Interviewer: What surface does this nanobody cover? Its target is an SCP2 domain-containing protein from diatoms (Bacillariophyta).

The target sequence is: MSSTSEVFAAMSEAVAGNGGKSLQRKFKQGKVVFTINGDNVYSLDLSSPTDCKVAEGDIFDGKADLQVLCTEEVMGKMINKEIQPQQAFMKGMLKIKGKMNLAMKLTAVLAATRKKLPTSKL

The starting nanobody is: EVQLVESGGGLVQAGGSLRLSCAASGFAFSISLMGWYRQAPGKQRVVVASIYSPDFYYYPDSVKGRFTISRDNAKNTVYLQMNSLKPEDTAVYYCAKFGRFGKNDNHWGQGTQVTVSS

The two are predicted to dock like this:
């Protein structure tokens, strides 16, 4: 459904301005790297109270608090609430390395991202 | 300077096996995402495996169960074990160091030819 680039563009929009403040309140801080389809790498930086952002690549140079790996299909299913991140993890569809308490809060990031995607076929 | 040198390619019959190696230098190998790509004639270069650590890797469905990526951080080497090879696996195989700032920042080796005959 939504491509990887569309998802992360929506995530960038979701963390802009007041959206980022709302998410950061739940996370306190967080440096997350997503690797989609094994080679599409994106960073989410919720560690700055005034400058939350999404960027291509691993801007943390291997030092993110959380690394997340899945396929584009699985990301789409999690965005669309067809599977929860914890279910995807338990089924081996989502691989996670790092701070597990941050992993349990991924649902909030995905929900904010969903709100910025076109509603066609959600 | 990042250098990636692939080896181990060749001609093999369908059902056979090959092991590719990639000797890496010029960067902090142990913390880098490494991968193997392939490019068949007239096709785009596509990822067939990537690895960060022994428990953090990726395979597309087309090779899952047949290909195994591994790395030896002491030797700065990444491997691709290819089993149950099919004619469709015929391609030039490239070792890759994934870029810090996205795919345009990737580094590539020269490639090694794999030819699977029926």
């Amino acid at each position: 459904m939504s491509s990887t680039s569309e998802v992360f563009a929506a995530m960038s929009e979701a963390v802009a301005g007041n959206g980022g403040k709302s998410l950061q309140r739940k996370f306190k801080q967080g440096k997350v790297v997503f690797t989609i389809n094994g080679d599409n790498v994106y960073s989410l930086d919720l560690s700055s109270p005034t400058d939350c952002k999404v960027a291509e690549g691993d801007i943390f140079d291997g030092k993110a608090d959380l690394q997340v790996l899945c396929t584009e299909e699985v990301m789409g299913k999690m965005i669309n609430k067809e599977i929860q991140p914890q279910q995807a993890f338990m089924k081996g569809m989502l691989k996670i390395k790092g701070k597990m308490n941050l992993a349990m809060k991924l649902t909030a990031v995905l929900a904010a991202t969903r709100k910025k995607l076109p509603t066609s076929k959600l | 300077e990042v250098q990636l040198v692939e080896s181990g390619g060749g001609l093999v019959q369908a059902g056979g096996s090959l092991r590719l190696s990639c000797a890496a230098s010029g960067f902090a190998f142990s913390i880098s995402l490494m991968g193997w790509y392939r490019q068949a004639p007239g096709k785009q270069r596509v990822v067939v495996a990537s690895i960060y650590s022994p428990d953090f890797y990726y395979y597309p469905d087309s090779v899952k169960g047949r290909f195994t990526i591994s790395r030896d951080n002491a030797k700065n080497t990444v491997y691709l074990q290819m089993n149950s090879l099919k004619p469709e696996d015929t391609a030039v195989y490239y070792c890759a160091k994934f870029g810090r700032f996205g795919k345009n920042d990737n580094h590539w080796g020269q490639g090694t030819q794999v030819t699977v005959s029926s």

Designer: It covers several strands and their adjoining loops, including the target's G38 and acidic D39, the stretch from E56 to G62, and a patch around Q67, L69, K95 and K97. All structures and binding outcomes here are computer predictions, not measurements. Each variant is ranked against the parent sequence, meaning the best design so far. Numbering is sequential along each chain, with no antibody scheme.

Interviewer: Is the G102Y variant, in CDR3, a stronger binder?

Designer: No, it's predicted to be far weaker. The glycine lightly brushes the target's E56 and G57, and with tyrosine no reliable binding arrangement emerges. The loop probably needs glycine's small size or backbone freedom.

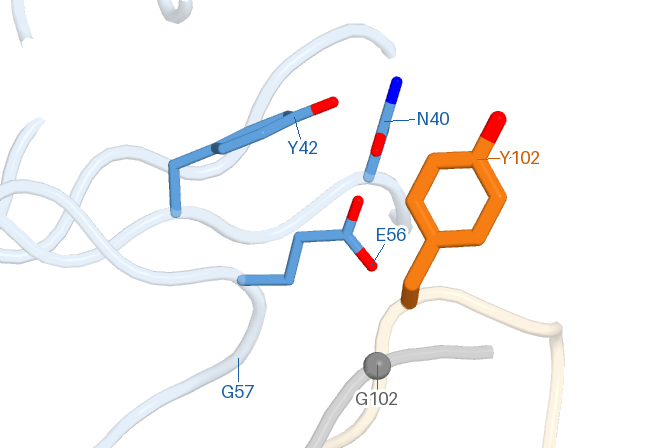
G102Y near target N40, Y42, E56 and G57, with the old residue gray, the new one orange and the target's residues blue. In every panel, a dashed line is a polar contact in that particular model; the text goes by what most predictions agree on, which may be fewer bonds.

Interviewer: Would F56Y, in CDR2, outcompete the parent sequence for the target?

Designer: No, it's expected to lose badly. The phenylalanine lies against the target's Q67 to L69 and K95 to K97, while the variant can't be placed with confidence. The added hydroxyl may crowd that patch or be buried without a partner.

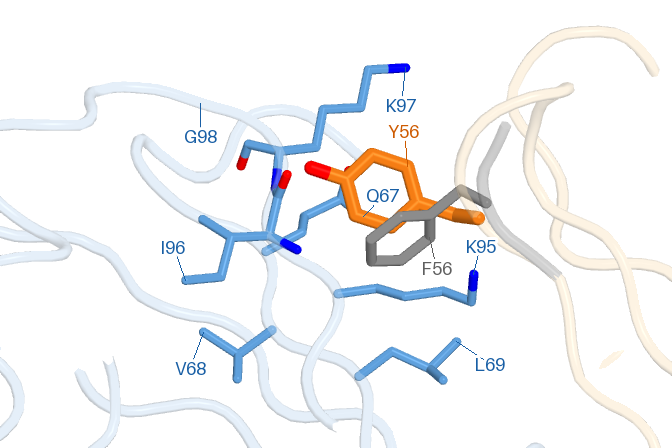
F56Y laid onto the parent's pose, near target Q67, L69, K95 and K97.

Interviewer: If F98L, in CDR3, were built, would it beat the parent sequence?

Designer: Most likely, yes: predicted binding improves, so it becomes the parent sequence. Both side chains rest against the target's D39, so the contacts don't explain the gain. Perhaps leucine fits beside that acid more easily than a bulky ring.

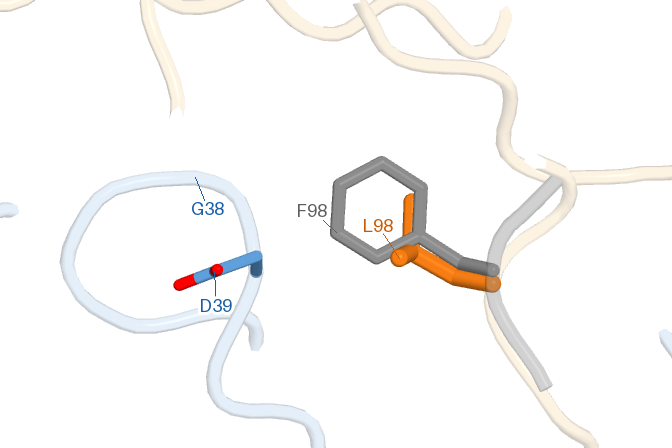
F98L beside target G38 and D39.

Interviewer: Frankly, is the CDR3 mutation R100H bad news for binding?

Designer: Yes, predicted binding suffers. Both residues pair backbone to backbone with target D58. Arginine also hydrogen-bonds to the target's I59 backbone and leans on D61, whereas histidine leans on I59 and bonds to D61 and the D58 backbone. Binder Y52 loses a hydrogen bond to target T35, but these exchanges offer no clear cause.

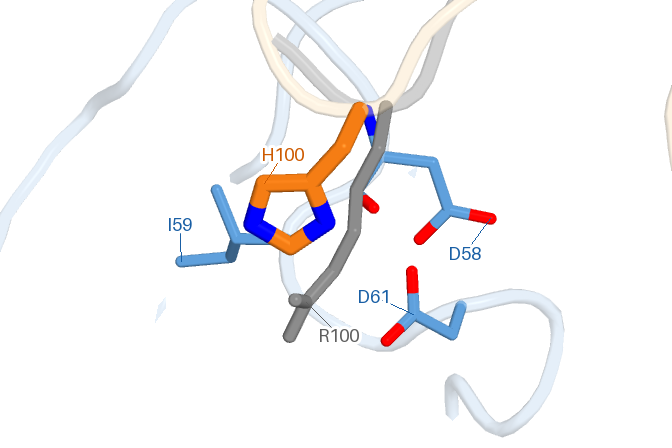
R100H with target D58, I59 and D61.

Interviewer: Does L33D/L98S make a stronger binder?

Designer: No, a much weaker one, as modelled. Binder L33, in CDR1, grazes target T35, G38 and V41, while binder L98 meets target D39. The variant has no dependable pose. Losing hydrophobic bulk or adding an acid near D39 could hurt, though this pairing can't apportion blame.

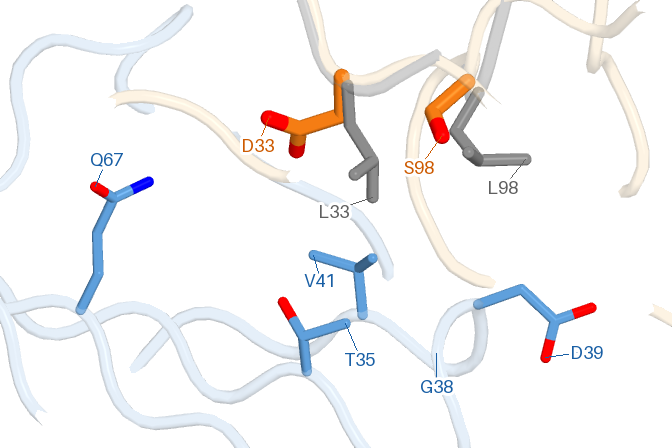
L33D/L98S laid onto the parent's pose, near target T35, G38, D39 and V41.

Interviewer: Would S50H/Y52L, both in CDR2, win out over the parent sequence?

Designer: No, it's predicted to lose heavily. In the parent, S50 hydrogen-bonds to the target's G38 backbone, and Y52 bonds to target T35 while touching Q67. With both replaced, no convincing complex emerges, and either mutation could be responsible.

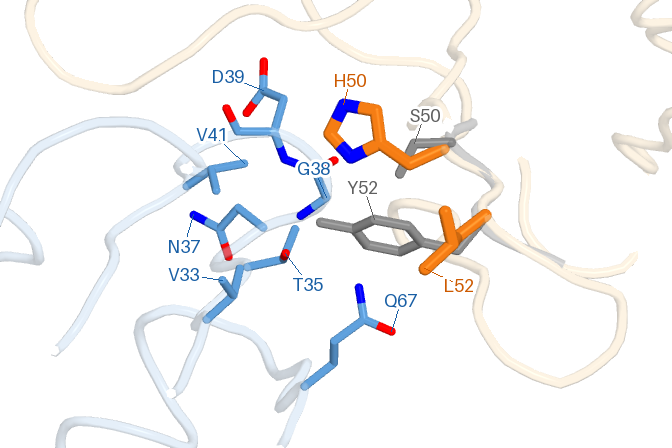
S50H/Y52L laid onto the parent's pose, near target T35, G38 and Q67.

Interviewer: Suppose F56L were made. Would it beat the parent sequence?

Designer: Most likely, by the prediction, and it joins L98 in the parent sequence. Leucine keeps contact with target Q67 and K95 to K97 but releases V68 and L69. Binder Y57 now settles against target K95, although hydrogen bonds to target T35, N40 and K97 disappear. Given the tyrosine result, this patch seems to prefer a compact, nonpolar side chain.

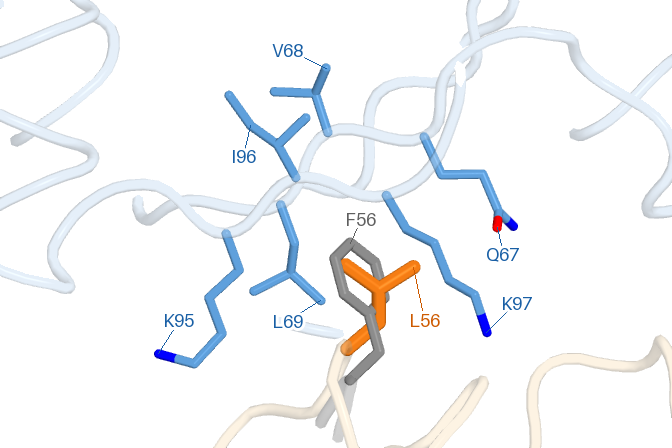
F56L against target Q67 to L69 and K95 to K97.

Interviewer: Is Y58H, in CDR2, bad news?

Designer: Yes, computed binding falls sharply. The tyrosine covers target N37, G38 and L69, and histidine leaves the binder's placement uncertain. Its smaller, more polar ring may cover that surface poorly.

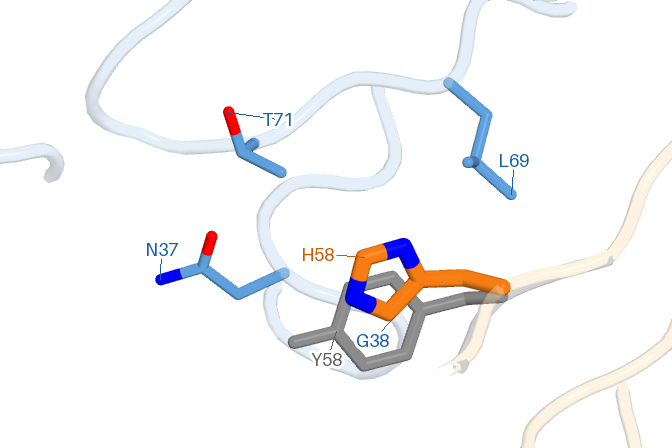
Y58H laid onto the parent's pose, near target N37, G38, L69 and T71.

Interviewer: Is the CDR2 variant S53R/D55S a stronger binder?

Designer: No, it's modelled as far weaker. Binder S53 and D55 only skim target K97 and K95, respectively, yet the variant finds no trustworthy pose. Adding a positive charge and removing a negative one beside lysines may cause repulsion, but the mutations' effects can't be separated.

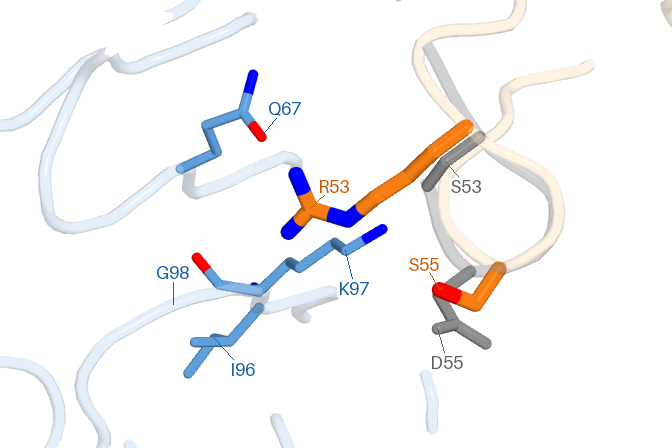
S53R/D55S laid onto the parent's pose, near target Q67, I96, K97 and G98.

Interviewer: Would I31T/L98K outcompete the parent sequence?

Designer: Yes, plausibly: it's predicted to bind better, and both mutations carry forward. Where leucine simply touches target D39, lysine forms a salt bridge with it, hydrogen-bonds to its backbone and reaches V41. Position 31, in CDR1, stays peripheral, near target G62. Binder Y52 and N104 gain hydrogen bonds to target T35 and V41, while binder K103 loses its salt bridge to D39 and binder R100 its backbone pairing with target D58. The new charge pairing is an attractive explanation, but neither mutation appears alone.

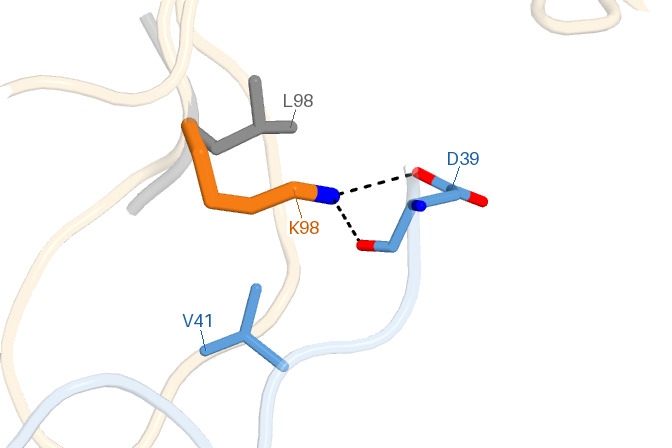
L98K with target D39 and V41.

Interviewer: Assuming K98R/N104G were built, would it bind better than that parent?

Designer: Probably not; it's predicted to fall short. Arginine retains the salt bridge and backbone hydrogen bond with target D39 but no longer nestles against D39 and V41. Glycine gives up the asparagine's hold on target N40 and V41. Binder Y52 also leaves target T35, while R100 gains contacts. A looser CDR3 fit from either mutation could explain it.

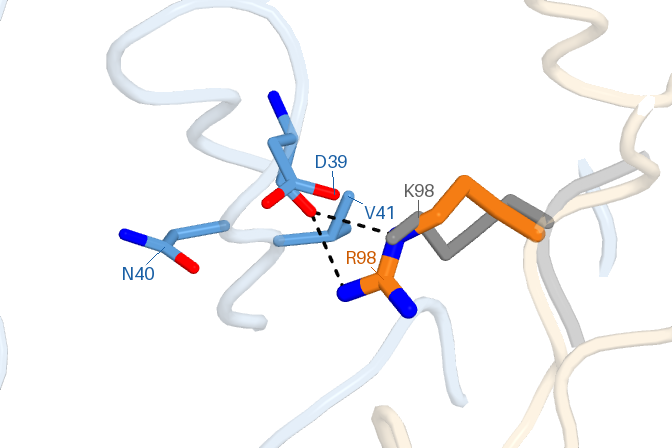
K98R with target D39, N40 and V41.

Interviewer: Does Y58M spell trouble for binding?

Designer: Yes, the predicted loss is large. Methionine keeps the tyrosine's contacts with target N37 and G38 and adds L69 and C70. Its neighbours shift: binder Y52 leaves target T35, and Y57 trades packing against target K95 for a backbone hydrogen bond. The contacts don't readily explain the drop, but together with histidine, this suggests the site needs tyrosine's broad ring or its hydroxyl.

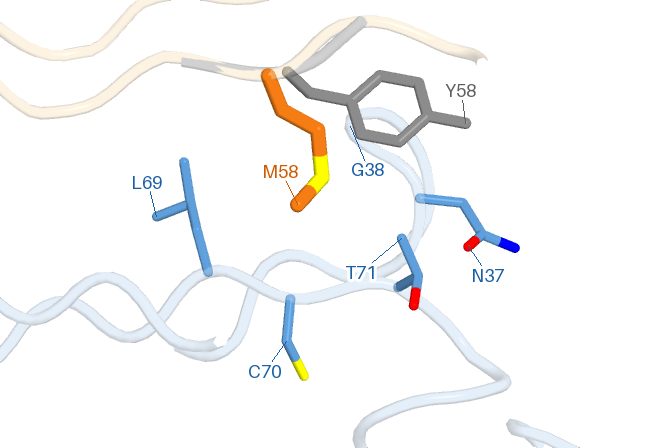
Y58M near target N37, G38, L69 and C70.

Interviewer: Is S53F a stronger binder?

Designer: No, it's computed to be much weaker. Serine hardly reaches target K97, whereas phenylalanine presses against it. Binder D55 gains a salt bridge to that lysine, but Y52 switches from target T35 to D58, and binder Y57 stops packing against target K95. The bulk may push CDR2 out of position.

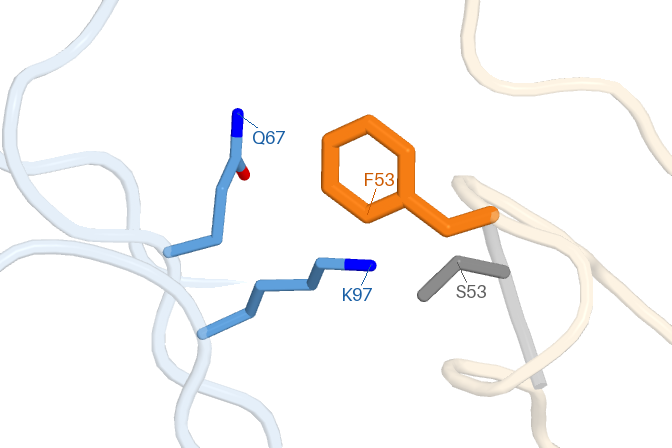
S53F beside target Q67 and K97.

Interviewer: Would Y52F outcompete the parent sequence?

Designer: Plausibly not; they're evenly matched in the prediction, so the parent stays. Without the hydroxyl, the ring leaves target T35 for G62, Q67 and K97. Binder K98 and N104 lose hold of target V41, while binder S53 and R100 gain packing. The T35 hydrogen bond thus looks replaceable, and its loss is a weak explanation for other setbacks.

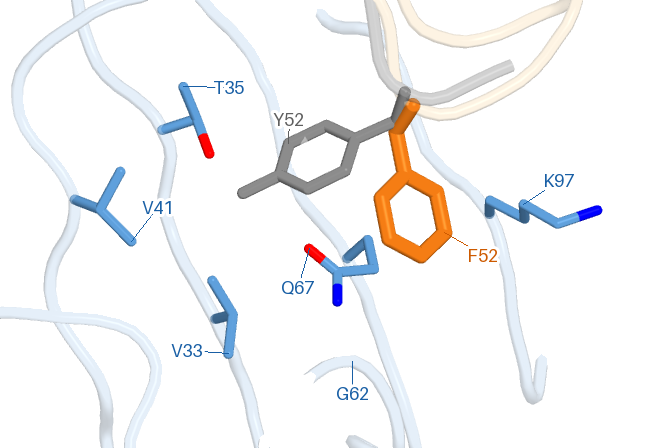
Y52F among target T35, V41, G62, Q67 and K97.

Interviewer: If N104Y were built, would it beat the parent sequence?

Designer: Probably not; it's expected to bind less well. Asparagine sits against target N40 and V41 and hydrogen-bonds to the V41 backbone, while tyrosine makes no lasting target contact. Binder K98 also loses V41, and new contacts from binder R100 apparently don't compensate. A short polar side chain seems better suited to this strand.

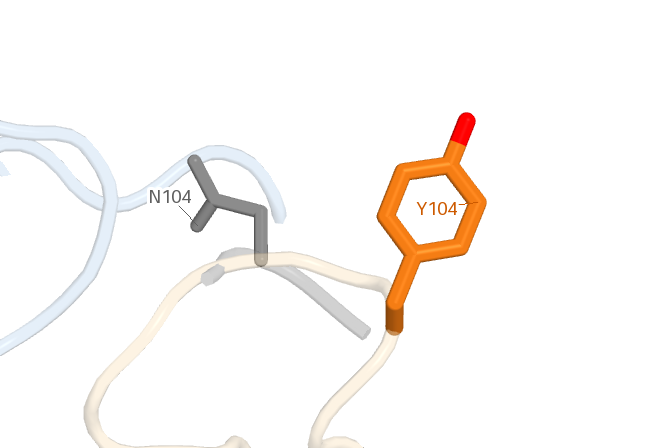
N104Y with the parent laid onto the new pose and no target residue close enough to draw.

Interviewer: Is S50H on its own bad news?

Designer: Yes, modelled binding drops steeply. Serine tucks against target G38 and bonds to its backbone, and histidine yields no credible pose. There is probably no room for a ring so close to the target's main chain, which could also account for the S50H/Y52L result.

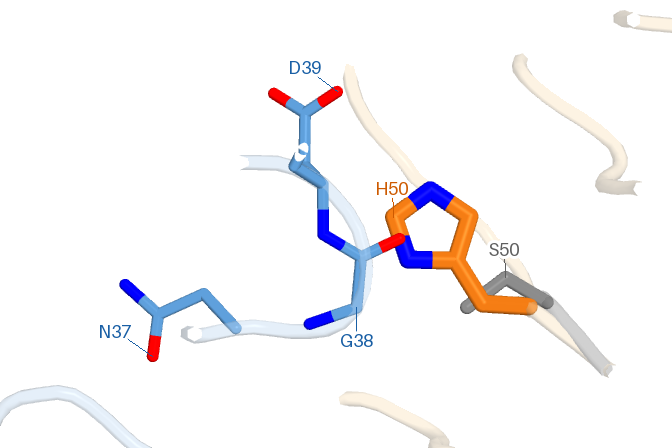
S50H laid onto the parent's pose, near target N37, G38 and D39.

Interviewer: Does L33S bind more strongly?

Designer: No, far more weakly by prediction, with no well-defined complex. Leucine's glancing contacts with target T35, G38 and V41 don't explain so large an effect. It may support the binding loops or exclude water, which would fit the L33D/L98S result too.

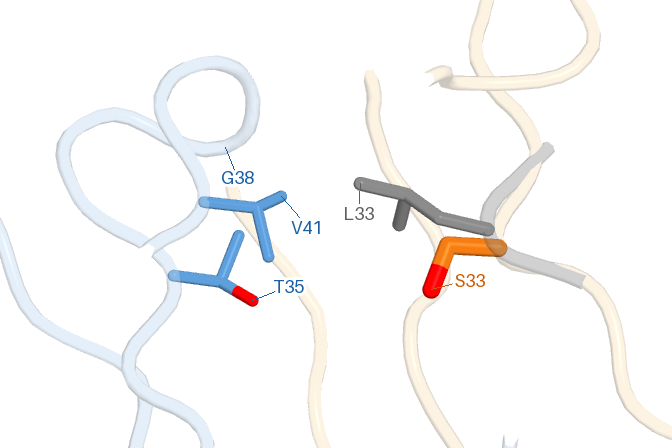
L33S laid onto the parent's pose, near target T35, G38 and V41.

Interviewer: Would Y57Q, in CDR2, outcompete the parent sequence?

Designer: No, it's predicted to lose. Tyrosine lies against target K95, whereas glutamine makes a backbone hydrogen bond to it, and binder Y52 slips off target T35. An aromatic face probably suits the lysine's long hydrocarbon stem better.

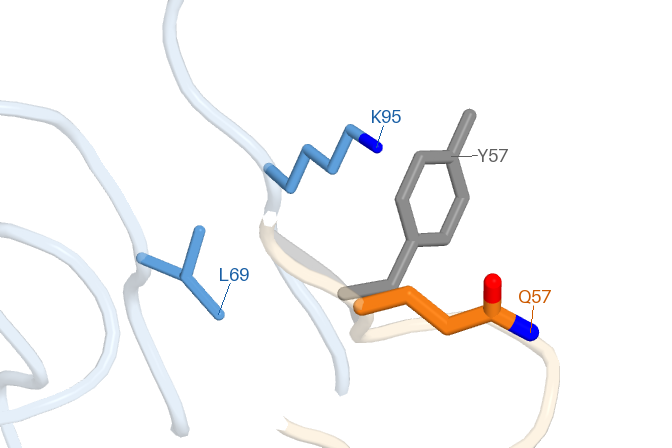
Y57Q near target L69 and K95.

Interviewer: Which design ranks highest overall?

Designer: The one carrying I31T/F56L/F98K relative to the start. It's predicted to bind far better than the starting nanobody, with a confidently modelled interface.

Its sequence is: EVQLVESGGGLVQAGGSLRLSCAASGFAFSTSLMGWYRQAPGKQRVVVASIYSPDLYYYPDSVKGRFTISRDNAKNTVYLQMNSLKPEDTAVYYCAKKGRFGKNDNHWGQGTQVTVSS

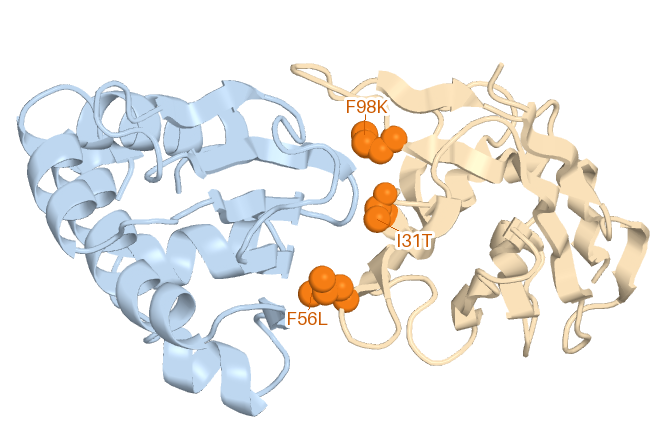
The whole final complex, target pale blue and binder pale orange, with the I31T/F56L/F98K side chains as orange spheres.

Interviewer: So what does this target want from a binder?

Designer: The predictions favor a close fit around the target's G38 and D39. On the binder, that means a small hydrogen-bonding serine at 50, tyrosine at 58, and framework Y37 bonding to the acid. The best design adds a salt-bridging lysine at 98, though its gain comes together with I31T.

Over the target's Q67 and K95 to K97, they favor a compact hydrophobic residue at binder position 56 and an aromatic at 57. Position 52 accepts tyrosine or phenylalanine. In CDR3, N104 offers a short polar side chain to target N40 and V41, R100 forms a salt bridge with target D61, F101 covers target I59 and D61, and G102 pairs with the backbone of target E56.

They argue against bulk at binder positions 50, 53, 102 and 104, a polar residue in place of L33, a hydroxyl-bearing ring at 56, and histidine or methionine at 58. Even residues that scarcely meet the target can be costly to change, and extra contacts alone don't ensure better predicted binding.